Minibinder variants against 8-oxo-dGTP diphosphatase from Paenibacillus sp. BC26

Target sequence: MERTSDATGCTIFDEFGRILLVHHTYGKKKWAIPGGVVESGESSWEAAVRECREEIKIEVTDLSLSGVYFLSHRDAYVFIFRANEFSGIPTPDGKEINEYAILI

Starting binder: DDEGVLAALIYALVEELAERVGLDTPKLRKAARKVRREFRKIQNKKPDEITEEMFDDFDDAFEEYLKEVDEYVRRLN

A model of the two together, with the target as the first chain:
């Protein structure tokens, strides 16, 4: 497989304007926004919604595109969305995400 | 591979903290600029030019940034 898939991420804010972080278990296990690889047959938008649902069990519904990054070593884009509305209680999946936090 | 995506997710976090959460003191802006510089080094490299040292340098910059965020938050309280 020569080409890697695009990726997506989502910044999520609570009612106080605080940002939701997740602790990724892969790589060097760092805090970041939720996100992952765009799968075959879905848009980056659909992937962002799916990753939030899968990783922390929340539904984001008011997304806007906030950034696009090209990674030359991957020959792929990373699409970043911002969600200003969500429902559900953040619940890490225990596999790719082992913790969550709300900063500030 | 996954490390590049994670770096982008971290950098997006840094941008949102400055822009939307208001973490923009002179010290925070300086630390954020360093994270951006290290991210851009990773972003612009071809597969045969990317090194683990680049990701280590990015991680160090992010840790420095998080220390500044922690200090800023403590001063608010």
């Amino acid at each position: 497989m020569e080409r890697t898939s695009d990726a997506t991420g989502c910044t999520i804010f609570d009612e106080f304007g605080r940002i939701l972080l997740v602790h990724h278990t892969y790589g060097k296990k760092k805090w970041a926004i939720p996100g992952g690889v765009v799968e075959s047959g879905e848009s980056s938008w659909e992937a962002a919604v799916r990753e939030c649902r899968e990783e922390i069990k929340i539904e984001v519904t008011d997304l806007s595109l906030s950034g696009v990054y090209f990674l030359s070593h991957r020959d792929a884009y990373v699409f970043i969305f911002r969600a200003n509305e969500f429902s559900g209680i953040p619940t890490p999946d225990g596999k790719e995400i082992n913790e969550y936090a709300i900063l500030i | 591979d996954d490390e590049g995506v994670l770096a982008a997710l971290i950098y997006a976090l840094v941008e949102e903290l400055a822009e939307r959460v208001g973490l923009d003191t002179p010290k925070l802006r300086k630390a954020a600029r360093k994270v951006r510089r290290e991210f851009r080094k990773i972003q612009n490299k071809k597969p045969d030019e990317i090194t683990e040292e680049m990701f280590d340098d990015f991680d160090d910059a992010f840790e420095e940034y998080l220390k500044e965020v922690d200090e800023y938050v403590r001063r608010l309280n």

All structures and binding effects described here are computational predictions, not measurements.

1. L9Q/L66M. In the starting binder, L9 in helix 1 packed against target I33 and G35, while L66 in helix 3 had no steady target contact. With these mutations, the binder was predicted to grip more tightly, and it became the baseline. Q9 stayed against I33 and hydrogen-bonded to the backbone of target T8, whereas M66 only grazed target L103. An amide satisfying a strand's backbone was the likelier source of the gain.

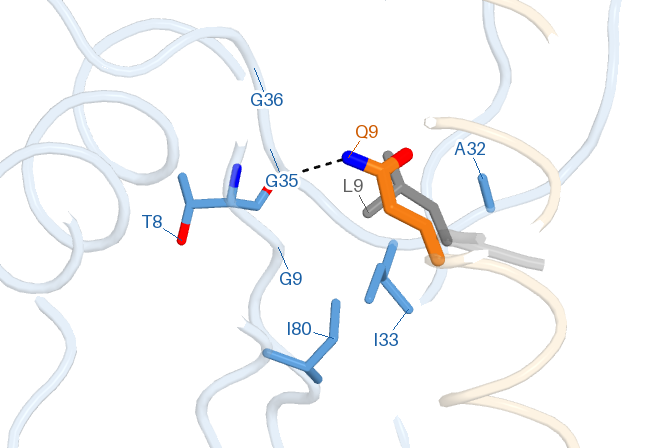
L9Q near target T8, I33 and G35, with the old side chain gray, the new one orange and target residues blue. In every panel, a dashed line is a polar contact in that particular model; the discussion ignores those that don't recur across predictions.

2. A8Y/E16I. In helix 1, A8 sat against target V78, and E16 lay on target T11 and F13 and formed a salt bridge with R82. The predicted call was far worse than the baseline. No reliable bound structure emerged. Tyrosine may have overfilled an alanine-sized space, and isoleucine could offer the arginine no polar partner.

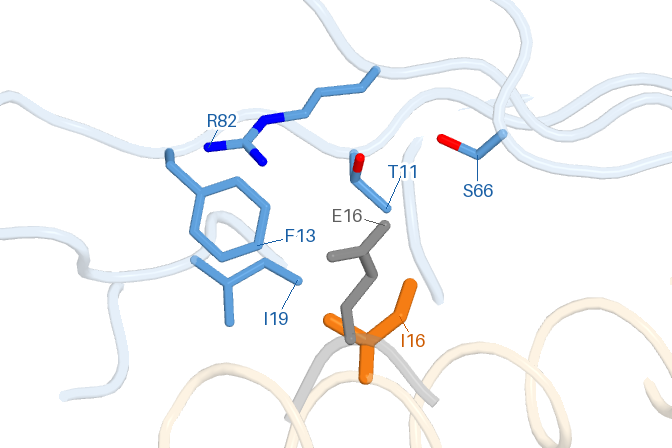
E16I near target T11, F13, S66 and R82.

3. L13Y/R20Q. In helix 1, L13 packed on target I19 and L21, and R20 rested on target F13, close to the like-charged R82. The pair was expected to weaken binding greatly. Both new residues kept the same packing partners, so the contacts did not explain the loss. Tyrosine's bulk and hydroxyl may have suited the aliphatic patch poorly.

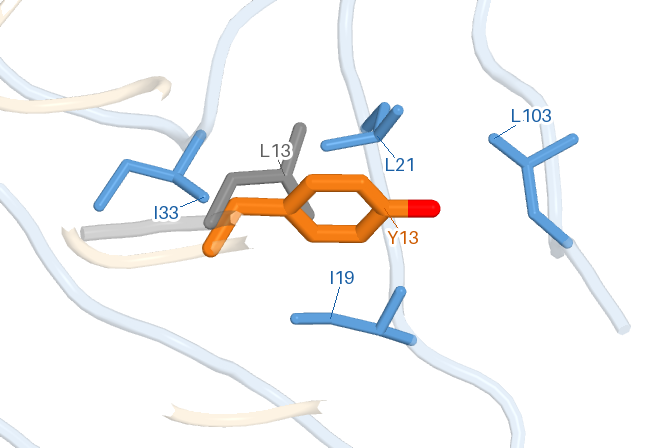
L13Y near target I19, L21 and I33.

4. A12G/K45S. A12 in helix 1 packed on target I80, and loop residue K45 made a backbone-to-backbone hydrogen bond with target H73. These mutations likely made a tighter binder, and both were carried forward. S45 kept the bond, and G12 only brushed target Y69 and I80. Binder L13 shifted from target L21 to T11, and binder E3 gained a salt bridge with target K30. Removing the methyl group may have let helix 1 settle differently.

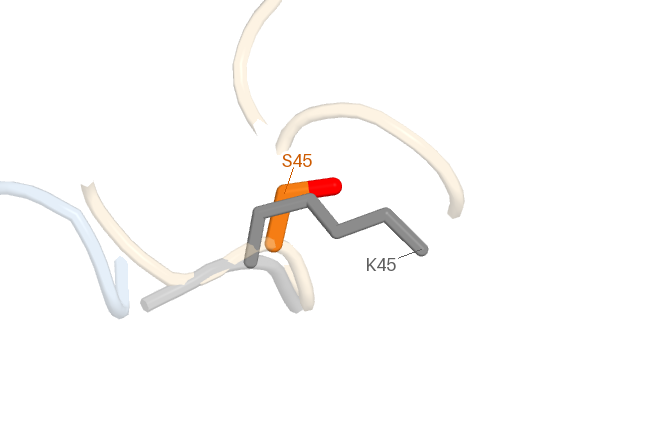
K45S, with no target residue close enough to be drawn.

5. Q9Y/R20Y/F39I. Q9 bonded to the target's T8 backbone and packed on I33 and I80, R20 lay on target F13, and F39 in helix 2 packed on target Y69 and L71. The variant showed a large loss of predicted affinity. It could not be placed confidently on the target. Crowding at position 9 or loss of the aromatic ring at 39 was plausible, but the effects could not be separated.

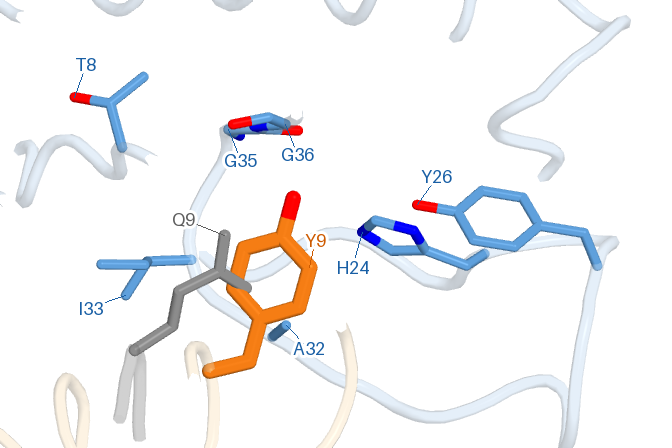
Q9Y near target T8, I33 and G35.

6. D2E/M66L. D2, in the N-terminal loop, formed a salt bridge with target R74, and M66 grazed target I104. Once mutated, the binder was predicted to hold more loosely than the baseline. E2 had no steady contact, L66 remained peripheral, and binder E3 lost its bridge to target K30. The longer acid may have been poorly placed to meet R74.

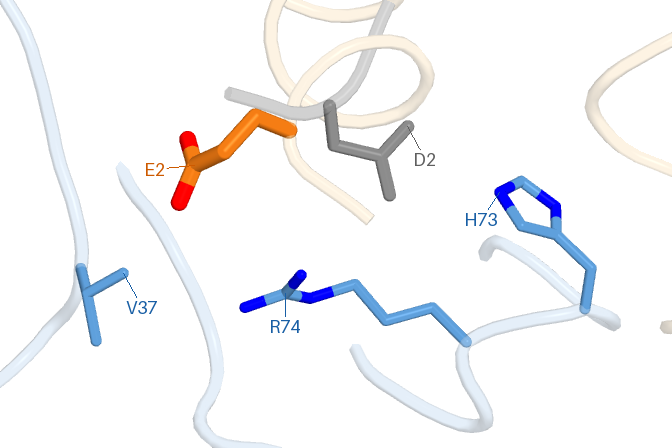
D2E near target V37, H73 and R74.

7. I10D/L13S. In helix 1, I10 packed on target A32, and L13 on target T11, I19 and I33. The computed verdict was far worse. No dependable complex was found. Short polar side chains probably left this largely hydrophobic surface uncovered, and both favor helices less than the residues they replaced.

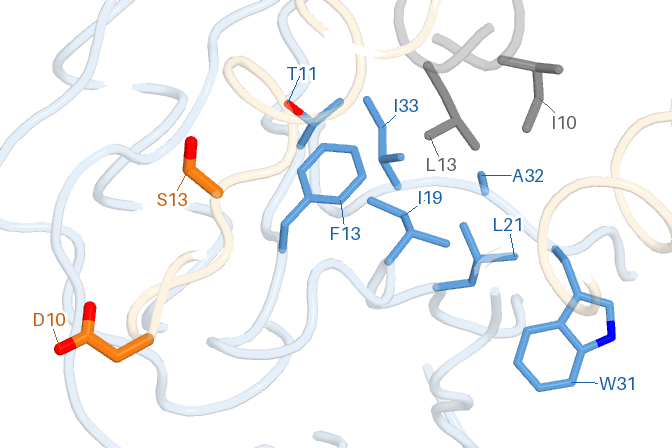
L13S and I10D near target I19, A32 and I33, with the variant laid onto the earlier design's pose.

8. L17D/P47A. L17 in helix 1 packed on target F13, and loop residue P47 on target H73. The mutations were expected to weaken binding sharply. The binding mode was left uncertain. A carboxylate against a phenyl ring was the more obvious mismatch, though losing proline could also have loosened the loop.

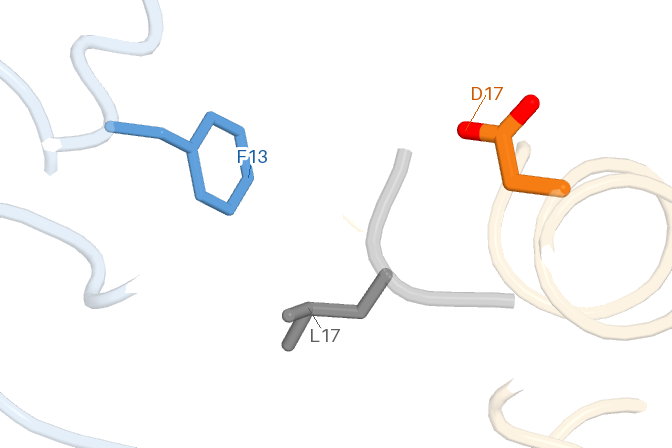
L17D near target F13, with the variant laid onto the earlier design's pose.

9. P47E/M66L. P47 lay against target H73, and M66 at the edge of target I104. The result was likely neither tighter nor looser, and the baseline stayed. E47 and L66 only skimmed those same residues. Both positions seemed tolerant, which pointed to L17D in variant 8 and D2E in variant 6 as the costly mutations.

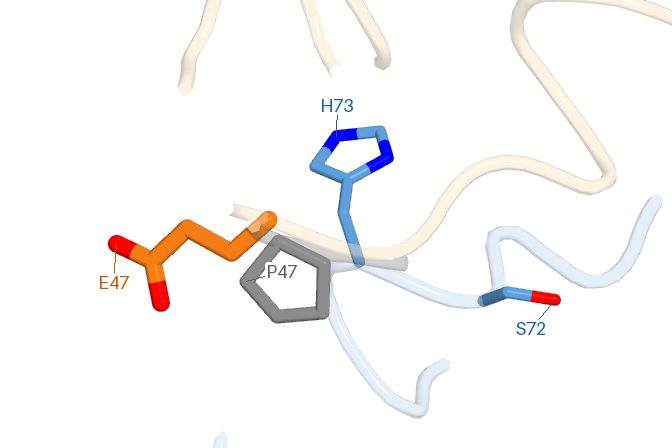
P47E near target S72 and H73.

10. Q9N/K46T. Q9 hydrogen-bonded to the backbone of target T8, while loop residue K46 grazed target H73. Predicted affinity fell steeply. N9 still packed on target I33 but lost the hydrogen bond and the contact with I80, and T46 remained marginal. Asparagine carries the same amide on a shorter chain, so reach was the likely problem.

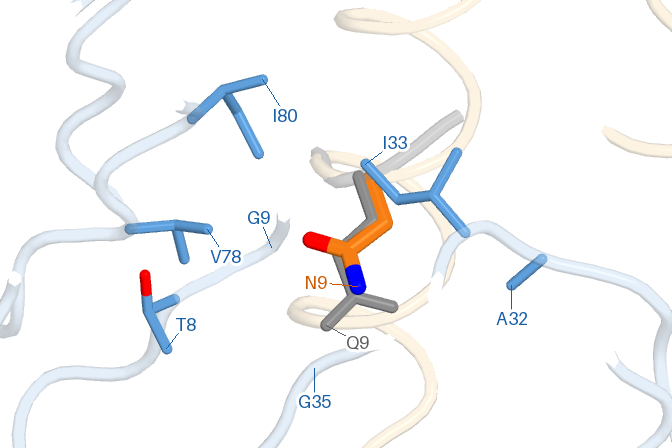
Q9N near target T8, I33 and I80.

11. E3W/A8M. E3, at the start of helix 1, formed salt bridges with target K28 and K30, and A8 packed on target V78. With both replaced, the modelled grip was far looser. No convincing bound arrangement remained. Tryptophan removed a charge suited to the lysines, and methionine, like tyrosine earlier, may have been too large for position 8.

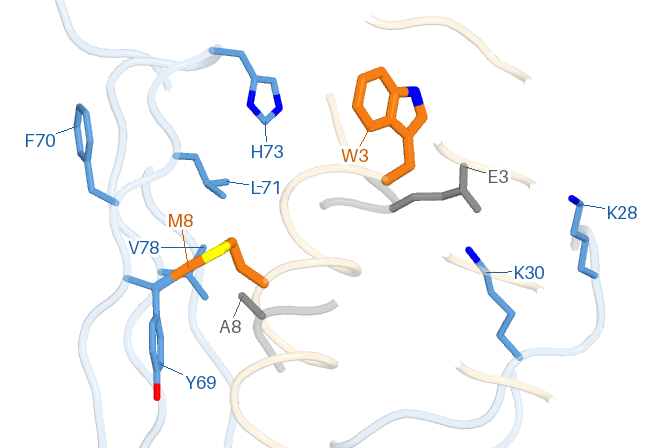
A8M and E3W near target V78, K28 and K30.

12. E3F/Q43L. E3 paired with target K28 and K30, while Q43 in helix 2 hydrogen-bonded to the backbone of target F70 and packed on L71. The predicted call was much worse. F3 packed on K28 without the salt bridges. L43 kept the L71 contact and its main-chain bonds to target S72 but lost the F70 bond. Nonpolar packing apparently could not replace the polar interactions at one or both sites.

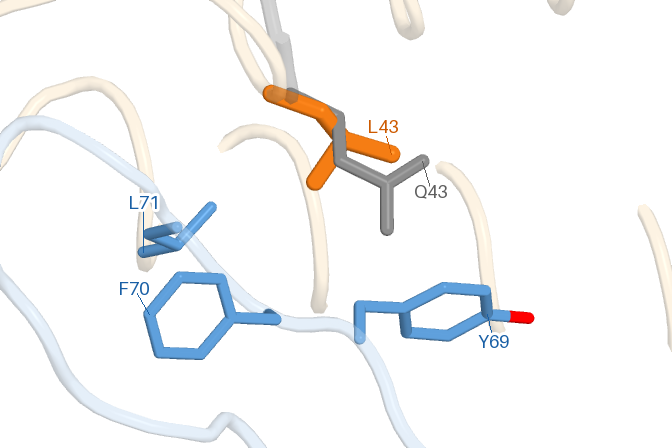
Q43L near target Y69, F70 and L71.

13. E16Y/P47T. E16 packed on target T11 and F13 and paired with R82, and P47 touched target H73. These mutations were expected to leave binding about as it was, and were not kept. Y16 packed on target F13, S66 and R82 and hydrogen-bonded to R82, while T47 bonded to the H73 backbone. A neutral hydrogen-bonding group seemed able to stand in for the salt bridge.

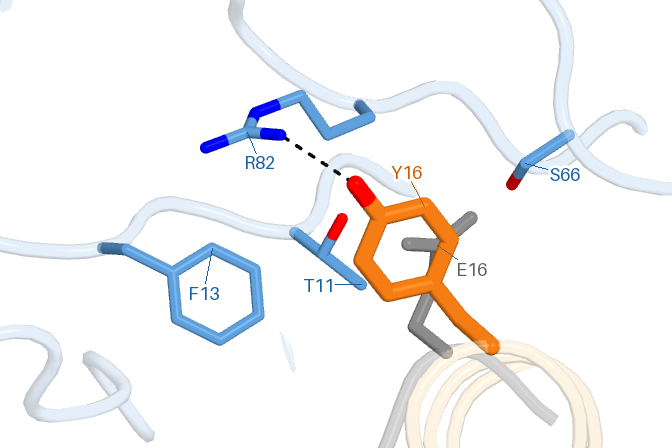
E16Y near target T11, F13, S66 and R82.

14. I10E/N44V. I10 packed on target A32, and N44 in helix 2 brushed target S72. The variant likely bound neither more nor less tightly, leaving the baseline in place. E10 formed a salt bridge with target K30 as binder E3 lost its own, an apparently even trade, and V44 stayed marginal. This tolerance of an acid at position 10 made L13S the stronger suspect in variant 7.

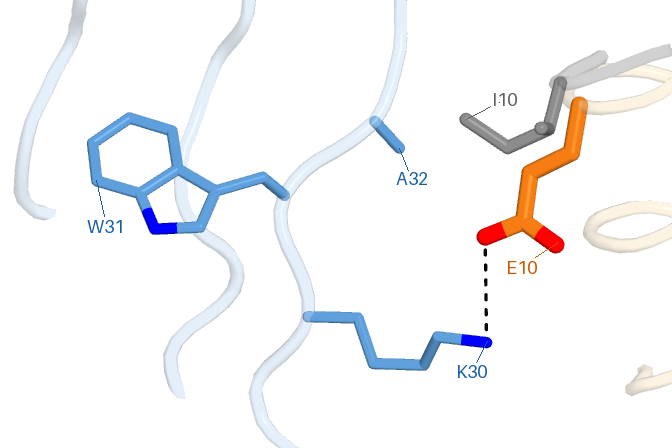
I10E near target K30, W31 and A32.

15. A8E/E52D. A8 packed on target V78, and E52 in helix 3 formed a salt bridge with target K28. The outcome was a large predicted affinity loss. No trustworthy bound structure was obtained. Since E52D kept its charge, the likelier cause was a larger, charged side chain forced against V78.

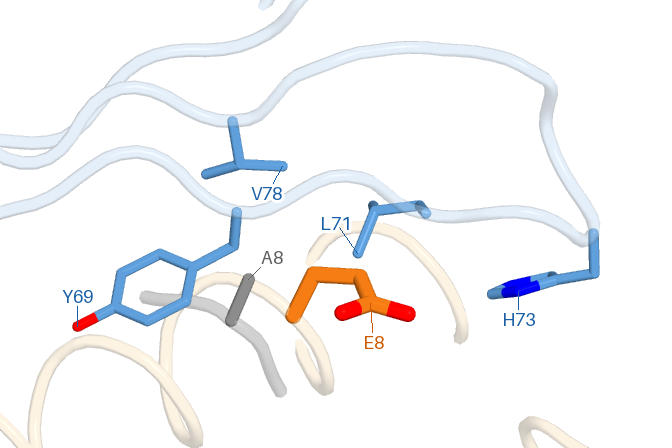
A8E near target Y69, L71 and V78.

16. E15D/E52K/D56N. E15 in helix 1 grazed target Y69, while E52 and D56 in helix 3 formed salt bridges with target K28. After these mutations, the predicted grip was looser than the baseline's. D15 stayed marginal, K52 had no steady contact, and N56 made only a hydrogen bond to K28. Reduced negative charge opposite the lysine probably accounted for the decline.

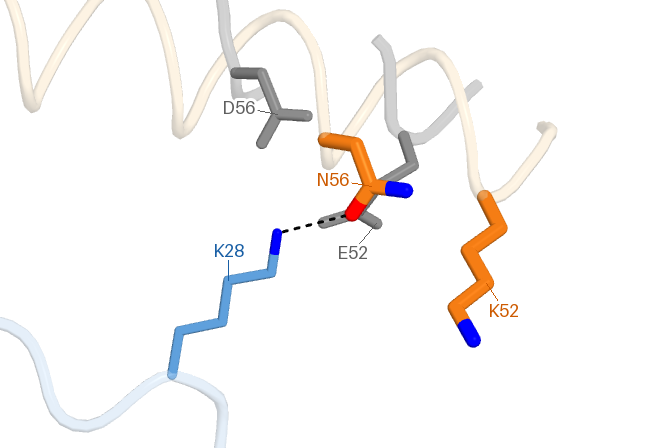
E52K and D56N near target K28.

17. E16Q/P47K/I50L. E16 packed on target T11 and F13 and paired with R82, while loop residues P47 and I50 packed on target H73. The computed verdict was better, and the variant became the baseline. Q16 gave up the salt bridge but hydrogen-bonded to target T11, S66 and the F81 backbone, and binder E15 gained a hydrogen bond to target Y69. L50 kept the H73 packing, and K47 only grazed it. An amide, which both donates and accepts hydrogen bonds, probably suited the site at 16 better than an acid.

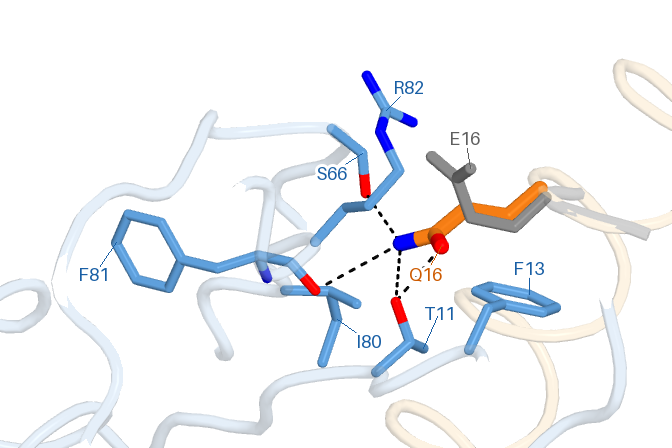
E16Q near target T11, S66, F81 and R82.

18. D2M/Q16E/V73H. D2 bonded to target H73 and R74, Q16 to target T11, S66 and F81, and V73 in helix 3 brushed target I104. The set was expected to weaken binding, and was dropped. M2 packed on target V37 instead, and binder H73 packed on I104. E16 regained the R82 salt bridge and kept the S66 bond but lost those to T11 and F81. The polar bonds lost at position 2, position 16 or both probably outweighed the new contacts.

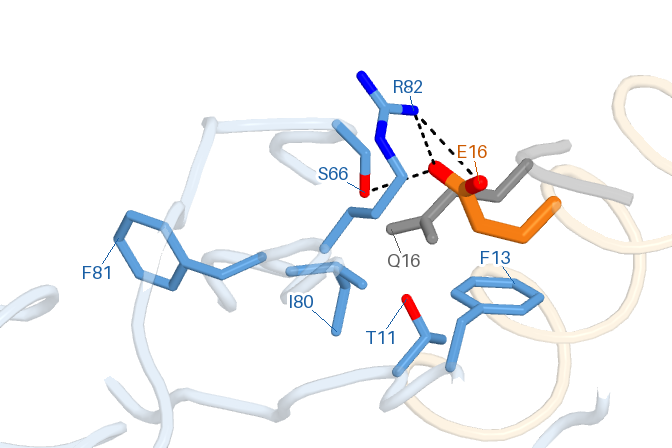
Q16E near target T11, S66, F81 and R82.

The best design was variant 17, carrying L9Q/A12G/E16Q/K45S/P47K/I50L/L66M, and it was predicted to bind far better than the starting binder.

Final sequence: DDEGVLAAQIYGLVEQLAERVGLDTPKLRKAARKVRREFRKIQNSKKDELTEEMFDDFDDAFEEYMKEVDEYVRRLN

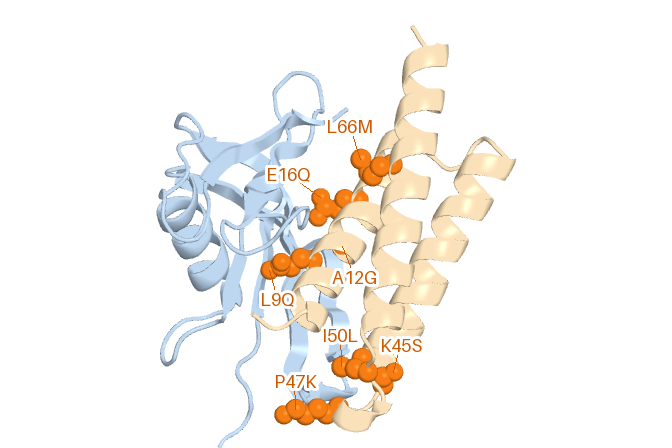
The final complex, with the target pale blue, the binder pale orange and side chains that differ from the start shown as orange spheres.

Because mutations were always made together, the preferences at individual positions remain inferences. The predictions favored a binder whose helix 1 lay along the target's strands, with small residues at 8 and 12 facing target V78 and I80. They favored glutamine at 9, long enough to reach the target's T8 backbone, and at 16, bonding to target T11, S66 and F81. Leucines at 13 and 17 covered target I19, I33 and F13.

Around that core, the favored design kept binder F39 on target Y69 and L71, with Q43 and the main chain of residue 45 bonded to the target's F70–H73 stretch. It placed aspartate at 2 opposite target R74, and acids at 3 and 59 opposite target K30. Binder positions 44, 47 and 66 appeared permissive.

The predictions disfavored variants with a larger residue at 8, asparagine or tyrosine at 9, serine or tyrosine at 13, aspartate at 17, an aromatic at 3 or leucine at 43, as well as those that removed several acids facing the target's lysine loop.